# Reading an antibody interface with a Streptomyces SseB C-terminal domain-containing protein

The target, from an SseB C-terminal domain-containing protein of Streptomyces: MDFLSAAGAEFEAAGTVLTARRALASIEGDPPVLFVGVQLASWEESARSAPMEALGRALGAVPVPWPVNLVLLDIAQDPVGDWMLEKVRPFYRREHGA

The starting antibody Fv: VH: EVQLQQSGAELVRPGALVKLSCKASGFTFTFYYIHWVKQRPEQGLEWIGRIYPGKGKSIYDPKFQGKASITADTSSNTAYLQLSSLTSEDTAVYYCARLPPPSTNRGKSYWGQGTSVTVSS VL: DIQMTQSPASLSVSVGETVTITCRASENVYGLLAWYQQKQGKSPQLLVYAGRNLKDGVPSRFSGSGSGTQYSLKINSLQSEDFGNYYCQHLFSKPLITFGGGTKLEIK

Here is the predicted structure of the unmutated complex.
Amino acid sequence: MDFLSAAGAEFEAAGTVLTARRALASIEGDPPVLFVGVQLASWEESARSAPMEALGRALGAVPVPWPVNLVLLDIAQDPVGDWMLEKVRPFYRREHGA
Amino acid sequence: EVQLQQSGAELVRPGALVKLSCKASGFTFTFYYIHWVKQRPEQGLEWIGRIYPGKGKSIYDPKFQGKASITADTSSNTAYLQLSSLTSEDTAVYYCARLPPPSTNRGKSYWGQGTSVTVSS
Amino acid sequence: DIQMTQSPASLSVSVGETVTITCRASENVYGLLAWYQQKQGKSPQLLVYAGRNLKDGVPSRFSGSGSGTQYSLKINSLQSEDFGNYYCQHLFSKPLITFGGGTKLEIK
Repeated sequence: MDFLSAAGAEFEAAGTVLTARRALASIEGDPPVLFVGVQLASWEESARSAPMEALGRALGAVPVPWPVNLVLLDIAQDPVGDWMLEKVRPFYRREHGA
Repeated sequence: EVQLQQSGAELVRPGALVKLSCKASGFTFTFYYIHWVKQRPEQGLEWIGRIYPGKGKSIYDPKFQGKASITADTSSNTAYLQLSSLTSEDTAVYYCARLPPPSTNRGKSYWGQGTSVTVSS
Repeated sequence: DIQMTQSPASLSVSVGETVTITCRASENVYGLLAWYQQKQGKSPQLLVYAGRNLKDGVPSRFSGSGSGTQYSLKINSLQSEDFGNYYCQHLFSKPLITFGGGTKLEIK
């Protein structure tokens, strides 16, 4: 099981994540960081905390060799998030059953 | 080296309009937000708004809607703050800045030197 | 909007004392909070980012702590160069960015 599959399963279980994207990047010459961007179903406080917890469980199951930073797409004032929305395809998308 | 170089001090009359500039160097201008912050004499910092030069999109604190207009020129790597209908309340130092984004664990913040605007009758 | 309530508004202390400045957010900001120092006539300078991380070059006598809605900046063994104004600032976008009202730190 790879990390993206583990993260997708945790996001599906949490139920608050619409899409997730990833990008491995170095900002201003820093060591690479794995950015995980999530679009949320809701802006409520509980919806904001659930993806961090889900990501933590995925990292516990399948470690990766980079630091991992969560980006809350659409709601943080964050140019990495804007770039991910524009340029990166999701690795996870919540299935629309209802 | 990252630098934000601001335009010089302004002395203006009430009711006038002023346009302040902030020239960026040492980084990819279209990738970062440029924020504008107001500081009245002996007062704290007030966030005015910011622009994302790569998209040309600006967002403002509602207090500054209609007062402030933030634009950028990507050919000159320069952000602008325009203030209209000036009153004595607009007398302040105005900073442009790159503020730390939430997605990075790196503490990088770059501020211009500030532009003093004095509105006097 | 996230409101930032900073206290105290001013503080007069002696060199060598330990001071604590607090910032209360009206909503959970999940540690996404910065602290700035501003000396007279100068631009603000970042001290702490993401709640507790010291910017490179900031003396270890400074520390940030807190979680949820309550955050603090602590200065151990205050030095004469530490007086000035201190501001907190949250890093979220959707409430709009706000700064705390500031704390003026004066040498007694």

The site combines acidic residues (Glu28, Asp30, Asp78, Asp82) with nonpolar ones (Ile27, Val33, Phe35, Ile75, Pro79). Initially, VH contacts the stretch from Gln77 to Glu86, along with Glu28, Asp30 and Asn69. VL lies against Trp43, Glu45, Arg48, Ile75 and Gln77.

Binder residues are labelled VH or VL and numbered sequentially along each chain; unlabelled residues belong to the target. Each mutant is compared with the parent, meaning the best design so far. All structures and outcomes here come from computation, and none has been measured.

## 1. VL p.Asn28Ser + VL p.Ser93Lys

In the parent, VL Asn28 rests against Glu45, while VL Ser93 hydrogen-bonds to the Ile75 backbone and touches Gln77. The pair of substitutions is computed to be unfavorable, so the parent stays. The mutant cannot be placed reliably on the target, leaving the cause open.

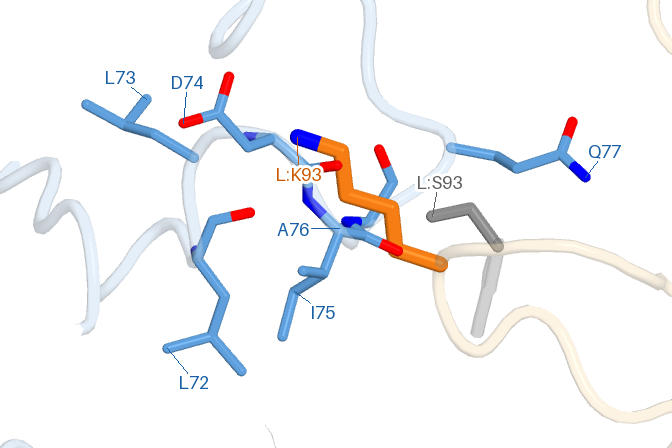
VL p.Ser93Lys is overlaid on the parent's pose near Ile75 and Gln77, with the old side chain gray, the new one orange and target residues blue. These views use one predicted model apiece and draw its polar contacts as dashes; the description keeps to bonds found in a majority of the models.

## 2. VH p.Lys55Arg + VH p.Pro102Asn + VL p.Tyr30Gln

VH Lys55 forms a salt bridge with Glu86, VH Pro102 lies against Gln77 and Asp78, and VL Tyr30 contacts Glu45, Arg48 and Ser49. Predicted affinity decreases, and the mutant is dropped. Its binding geometry is uncertain, and no single substitution can be blamed.

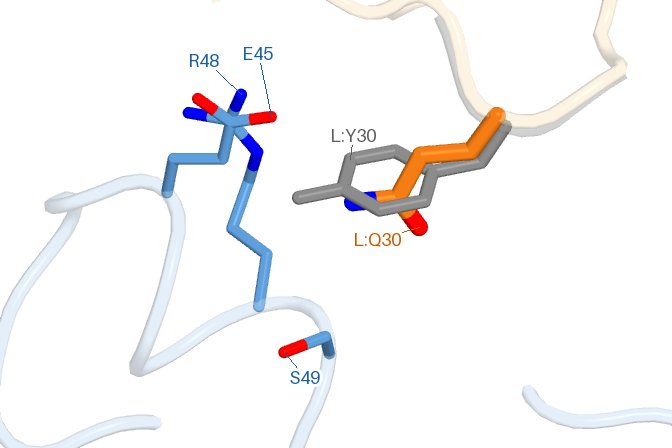
VL p.Tyr30Gln is overlaid on the parent's pose beside Glu45, Arg48 and Ser49.

## 3. VH p.Tyr33Glu + VH p.Asn105Asp

VH Tyr33, in CDR-H1, covers Gln77 through Pro79 and hydrogen-bonds to Asp82 and the Asp78 backbone. VH Asn105 hydrogen-bonds to Asn69. This combination is predicted to be very harmful and is discarded. No dependable pose emerges, but losing the ring and bringing carboxylates toward an acidic surface are both plausible costs.

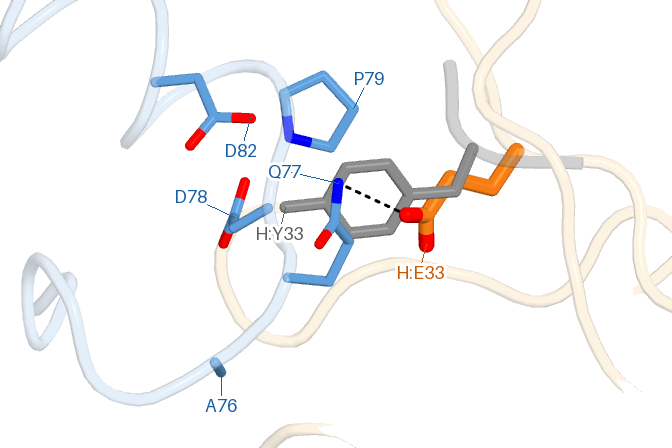
VH p.Tyr33Glu is shown with Gln77, Asp78, Pro79 and Asp82.

## 4. VH p.Gly54Ser + VH p.Lys108Arg + VL p.Ser93Ile

VH Gly54 has no lasting contact, VH Lys108 pairs with Glu28 and Asp30, and VL Ser93 bonds to the Ile75 backbone. Predicted affinity increases, making this mutant the parent.

VH Arg108 keeps the salt bridges, settles against Glu28 and hydrogen-bonds to its backbone. VL Ile93 trades hydrogen bonds for packing against Arg48 and Ile75, while VH Ser54 remains unengaged. The broader guanidinium group or the added nonpolar surface could explain the gain.

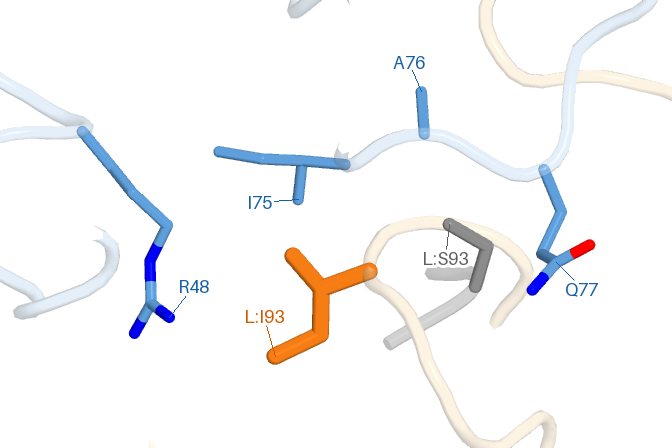
VL p.Ser93Ile appears beside Arg48, Ile75 and Gln77.

## 5. VH p.Tyr32Phe + VH p.Lys57Arg

VH Tyr32 leans on Glu28 and hydrogen-bonds to it; VH Lys57 has no consistent partner. The change is computed to be favorable, and both substitutions carry forward. VH Phe32 gives up the hydrogen bond but reaches Ile27 as well as Glu28, suggesting that a nonpolar ring suits this spot. VH Arg57 makes no stable contact, though an indirect contribution is possible.

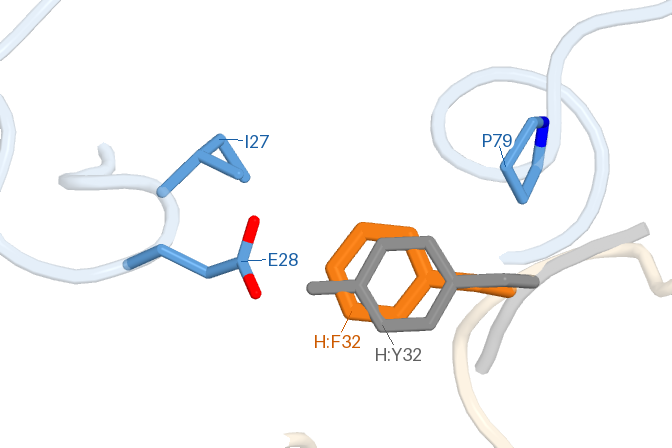
VH p.Tyr32Phe is drawn with Ile27, Glu28 and Pro79.

## 6. VH p.Pro102Thr + VL p.Pro95Arg

VH Pro102 sits against Asp78, and the VL Pro95 backbone hydrogen-bonds to Gln77. Replacing both is predicted to be harmful, so the prolines remain. VH Thr102 forms hydrogen bonds to Asp78, but VL Arg95 loses Gln77 and only grazes Ile75. Proline restricts the backbone, so the new bonds may not repay the cost of looser loops.

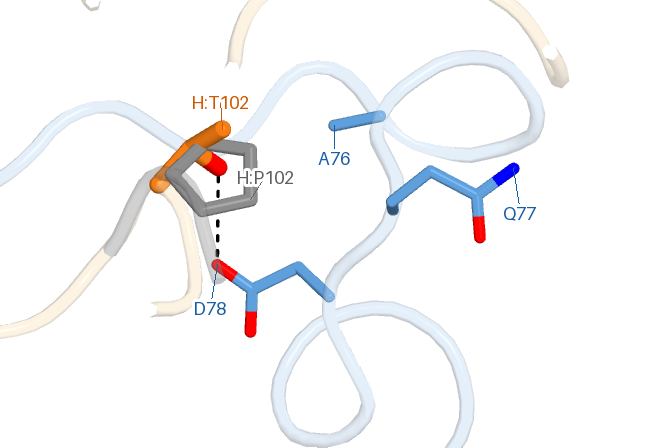
VH p.Pro102Thr is shown near Ala76, Gln77 and Asp78.

## 7. VH p.Lys55Ser + VL p.Tyr30Ile

VH Lys55 now only brushes Glu86. VL Tyr30 bonds to the Glu45 backbone and lies against Arg48 and Ser49. The pair is predicted to be helpful and joins the parent.

VH Ser55 has no persistent contact, and VL Ile30 retains only Arg48. Elsewhere, VH Tyr52 gains packing against Pro79 and the VL Asn28 backbone bonds to Arg48, so the benefit may come through neighbors settling.

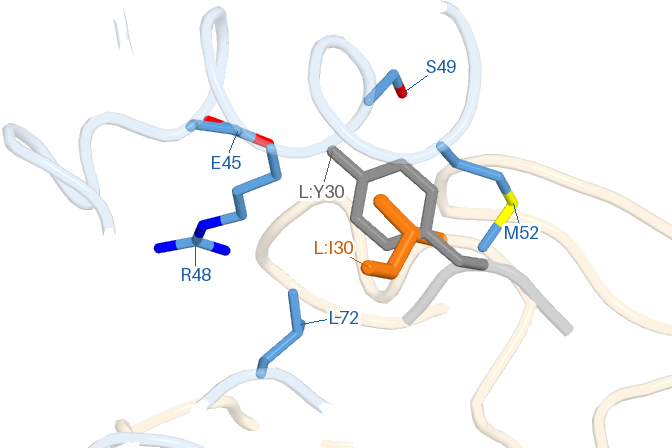
VL p.Tyr30Ile appears with Glu45, Arg48 and Ser49.

## 8. VH p.Tyr33Lys + VH p.Asn105Lys

VH Tyr33 packs along Gln77, Asp78, Pro79 and Asp82, hydrogen-bonding to the aspartates. VH Asn105 skims Val33, Pro67 and Asn69. Predicted affinity decreases sharply, and the parent stands. VH Lys33 bonds to Gln77 and forms a salt bridge with Asp82, while VH Lys105 hardly reaches Asn69. Complementary charge apparently does not replace the ring's broad packing.

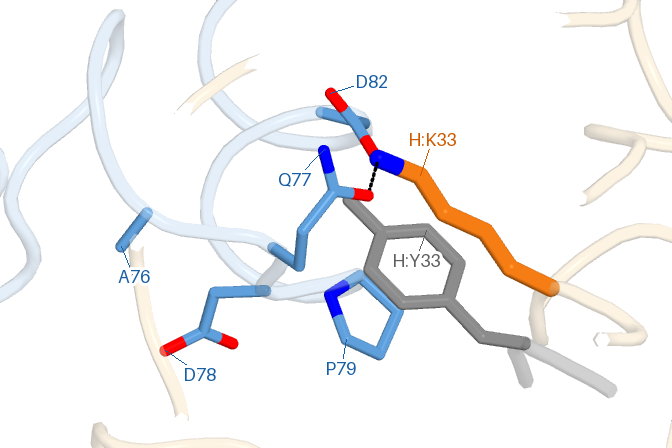
VH p.Tyr33Lys is drawn beside Gln77, Pro79 and Asp82.

## 9. VH p.Phe32Tyr + VH p.Pro102Ala

VH Phe32 contacts Ile27 and Glu28, and VH Pro102 contacts Asp78. The mutant is computed to be unfavorable and is set aside. Restored VH Tyr32 loses Ile27, and VH Ala102 makes only glancing contact from Ala76 to Asp78. This fits the preference for phenylalanine suggested by mutant 5, although the lost proline may also matter.

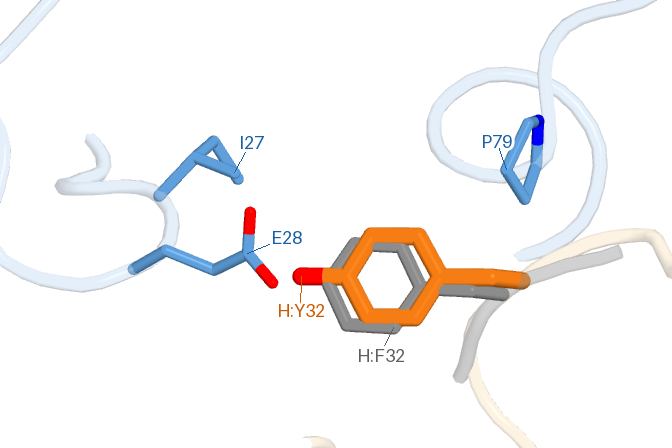
VH p.Phe32Tyr is shown with Ile27, Glu28 and Pro79.

## 10. VH p.Tyr33Val + VL p.Leu91Thr

VH Tyr33 spans Gln77 to Pro79 and reaches Asp82, whereas VL Leu91 just brushes Gln77. The substitutions are predicted to be strongly harmful, and neither is kept. There is no trustworthy pose to inspect, but valine lacks both the reach and the hydroxyl of tyrosine, a likely handicap.

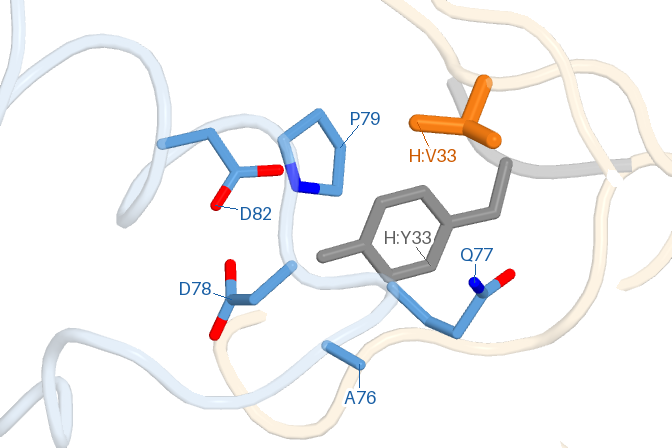
VH p.Tyr33Val appears near Gln77, Asp78, Pro79 and Asp82.

## 11. VH p.Phe32Met + VH p.Ser103Thr

VH Phe32 rests on Ile27 and Glu28. VH Ser103, in CDR-H3, touches Phe35 and hydrogen-bonds to Asn69 and Asp78. Predicted affinity decreases greatly, leaving the parent in place.

VH Thr103 keeps those partners and adds Val71, though its backbone bond to Asp78 disappears. VH Met32 leaves Ile27 and Glu28 and scarcely meets Pro79. Lost aromatic packing seems the likelier cause, but it is not tested alone.

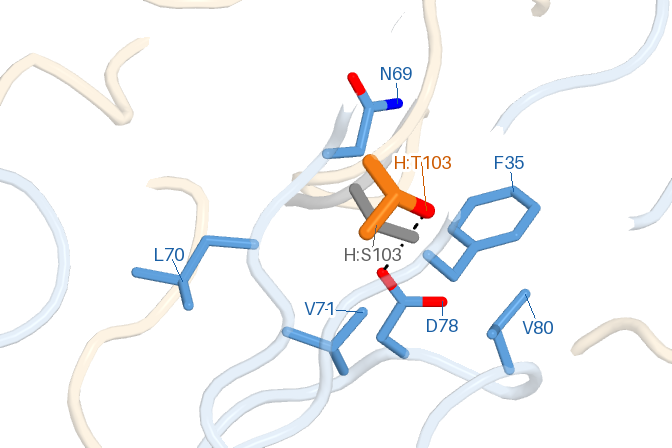
VH p.Ser103Thr is drawn among Phe35, Asn69, Val71 and Asp78.

## 12. VH p.Ser103His + VH p.Arg106Lys + VL p.Phe92Tyr

VH Ser103 engages Phe35, Asn69 and Asp78, VH Arg106 forms a salt bridge with Asp30, and VL Phe92 lies against Trp43 and Leu72. Together the substitutions are computed to be unfavorable and are dropped.

VH His103 reaches Leu70 and Val71 but loses Phe35 and the side-chain bond to Asp78. VH Lys106 touches Asp30 without a salt bridge, and VL Tyr92 exchanges Trp43 for Ile75. Any of these losses could outweigh the gains.

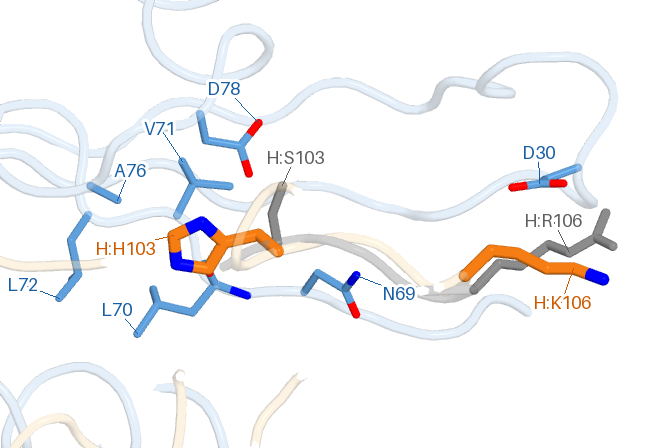
VH p.Ser103His + VH p.Arg106Lys are shown with Asp30, Asn69, Leu70, Val71 and Asp78.

## 13. VH p.Tyr33Arg + VH p.Arg106Gly + VH p.Arg108Lys

VH Tyr33 covers the patch around Pro79, VH Arg106 pairs with Asp30, and VH Arg108 bridges Glu28 and Asp30. This mutant is computed to be highly unfavorable and goes no further.

VH Arg33 contacts Gln77 and pairs with Asp82, but abandons Asp78 and Pro79. VH Gly106 loses Asp30, and VH Lys108 lacks the Glu28 salt bridge. Packing and charge pairing probably both suffer.

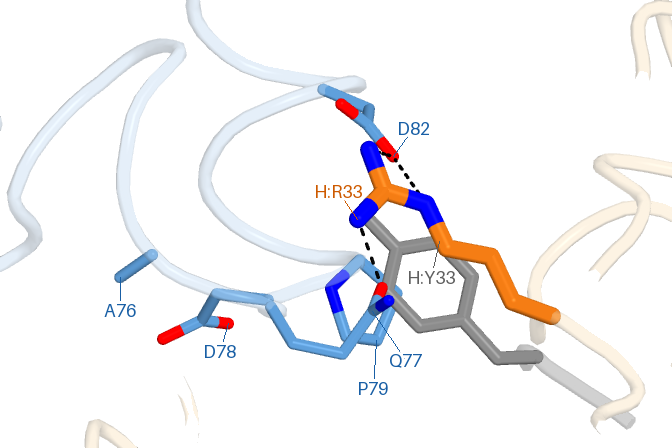
VH p.Tyr33Arg appears with Gln77, Asp78, Pro79 and Asp82.

## 14. VH p.Phe27Gly + VH p.Thr104Tyr

VH Phe27 grazes Glu28, and VH Thr104 grazes Asn69. With both replaced, predicted affinity increases, and the mutant becomes the parent.

VH Gly27 remains marginal. VH Tyr104 spreads across Ile27, Asp30, Val33 and Phe35 and hydrogen-bonds to Asp30, while VH Ser103 shifts its packing from Phe35 to Val71. A ring covering nonpolar surface with a polar tip beside an acid is a plausible explanation, although the substitutions are not separated.

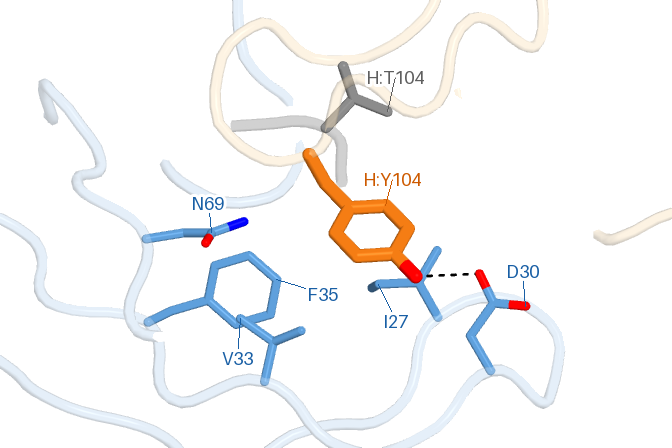
VH p.Thr104Tyr is drawn with Ile27, Asp30, Val33 and Phe35.

## 15. VH p.Tyr52Lys + VH p.Tyr104Asn

VH Tyr52, in CDR-H2, rests on Pro79 and Asp82, and VH Tyr104 covers the patch around Val33. Their replacement is predicted to be very harmful, so both tyrosines stay. VH Lys52 gains a salt bridge with Asp82, and VH Asn104 offers only a backbone bond to Asn69. Polar contacts again seem a poor exchange for aromatic packing.

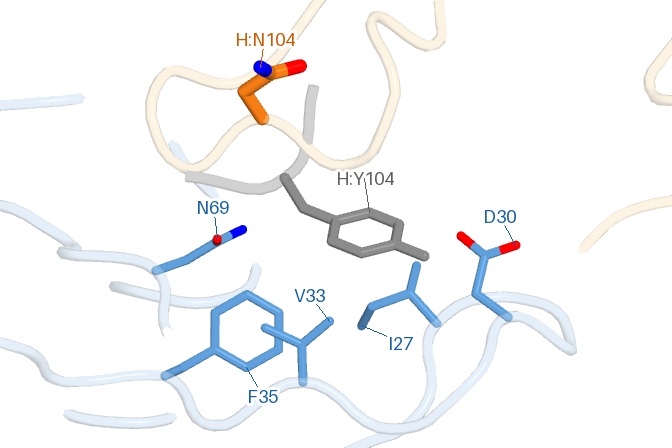
VH p.Tyr104Asn is shown near Ile27, Val33, Phe35 and Asn69.

## 16. VH p.Tyr33Arg + VH p.Pro102Tyr

VH Tyr33 and VH Pro102 both press against Gln77 and Asp78, with the tyrosine also engaging Pro79 and Asp82. Predicted affinity decreases steeply, and the parent is retained.

VH Arg33 again contacts Gln77 and Asp82, while VH Tyr102 merely skims Met52, Leu70 and Asp78. VH Tyr52 also loses its packing, suggesting that the disruption spreads to a neighboring loop.

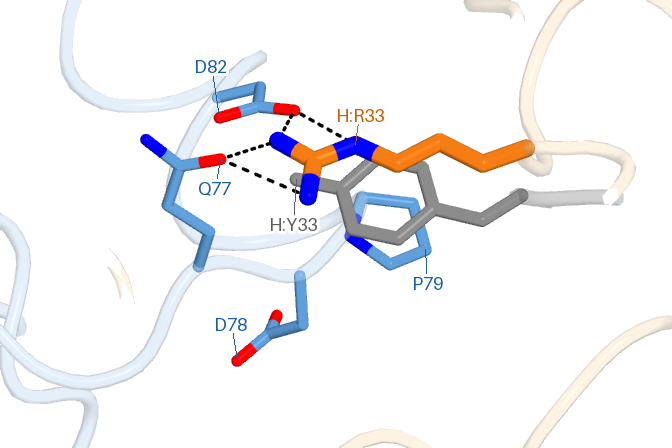
VH p.Tyr33Arg is drawn beside Gln77, Asp78, Pro79 and Asp82.

## 17. VH p.Phe32Trp + VH p.Tyr104Glu

VH Phe32 touches Ile27 and Glu28; VH Tyr104 covers Ile27, Val33 and Phe35 and bonds to Asp30. The pair is computed to be unfavorable and is not adopted.

VH Trp32 adds Pro79 packing and a Glu28 hydrogen bond. VH Glu104, however, packs only against Ile27 and puts negative charge near Asp30, while VH Arg98 and VH Arg108 lose their Glu28 salt bridges. Repulsion and lost contacts probably outweigh the larger ring's gains.

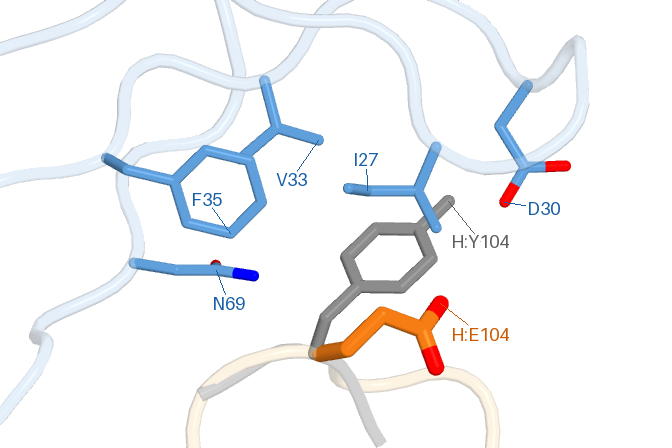
VH p.Tyr104Glu appears with Ile27, Asp30, Val33 and Phe35.

## The final design and what the target wants

The best design overall is mutant 14: VH: EVQLQQSGAELVRPGALVKLSCKASGGTFTFFYIHWVKQRPEQGLEWIGRIYPSSGRSIYDPKFQGKASITADTSSNTAYLQLSSLTSEDTAVYYCARLPPPSYNRGRSYWGQGTSVTVSS VL: DIQMTQSPASLSVSVGETVTITCRASENVIGLLAWYQQKQGKSPQLLVYAGRNLKDGVPSRFSGSGSGTQYSLKINSLQSEDFGNYYCQHLFIKPLITFGGGTKLEIK

It combines the substitutions of mutants 4, 5, 7 and 14. Its predicted affinity is far above that of the start, and its interface is modelled with confidence.

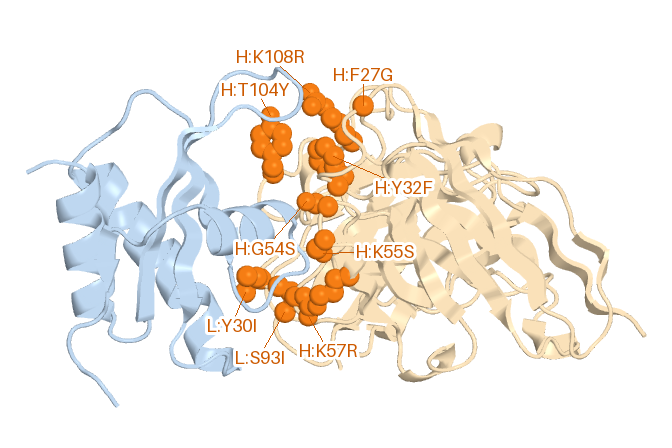
The final complex shows the target in pale blue, the binder in pale orange and side chains that differ from the start as orange spheres.

The predictions favor aromatic packing from VH, flanked by positive charge. VH Tyr33 and VH Tyr52 cover the region around Pro79, VH Phe32 meets Ile27, and VH Tyr104 lies across Val33 and Phe35 while bonding to Asp30. Arginines at VH 98, 106 and 108 complement the acidic loop bearing Glu28 and Asp30. Proline at VH 102 and a small, hydrogen-bonding serine at VH 103 appear suited to Asp78, and isoleucines at VL 30 and 93 accompany predicted gains.

The predictions disfavor acidic side chains near the target's carboxylates, removal of the CDR3 prolines tested, and trading a well-packed ring for a salt bridge. Above all, every mutant that replaces VH Tyr33 is computed to be much worse. Because the substitutions always come in groups, each positional preference remains an inference.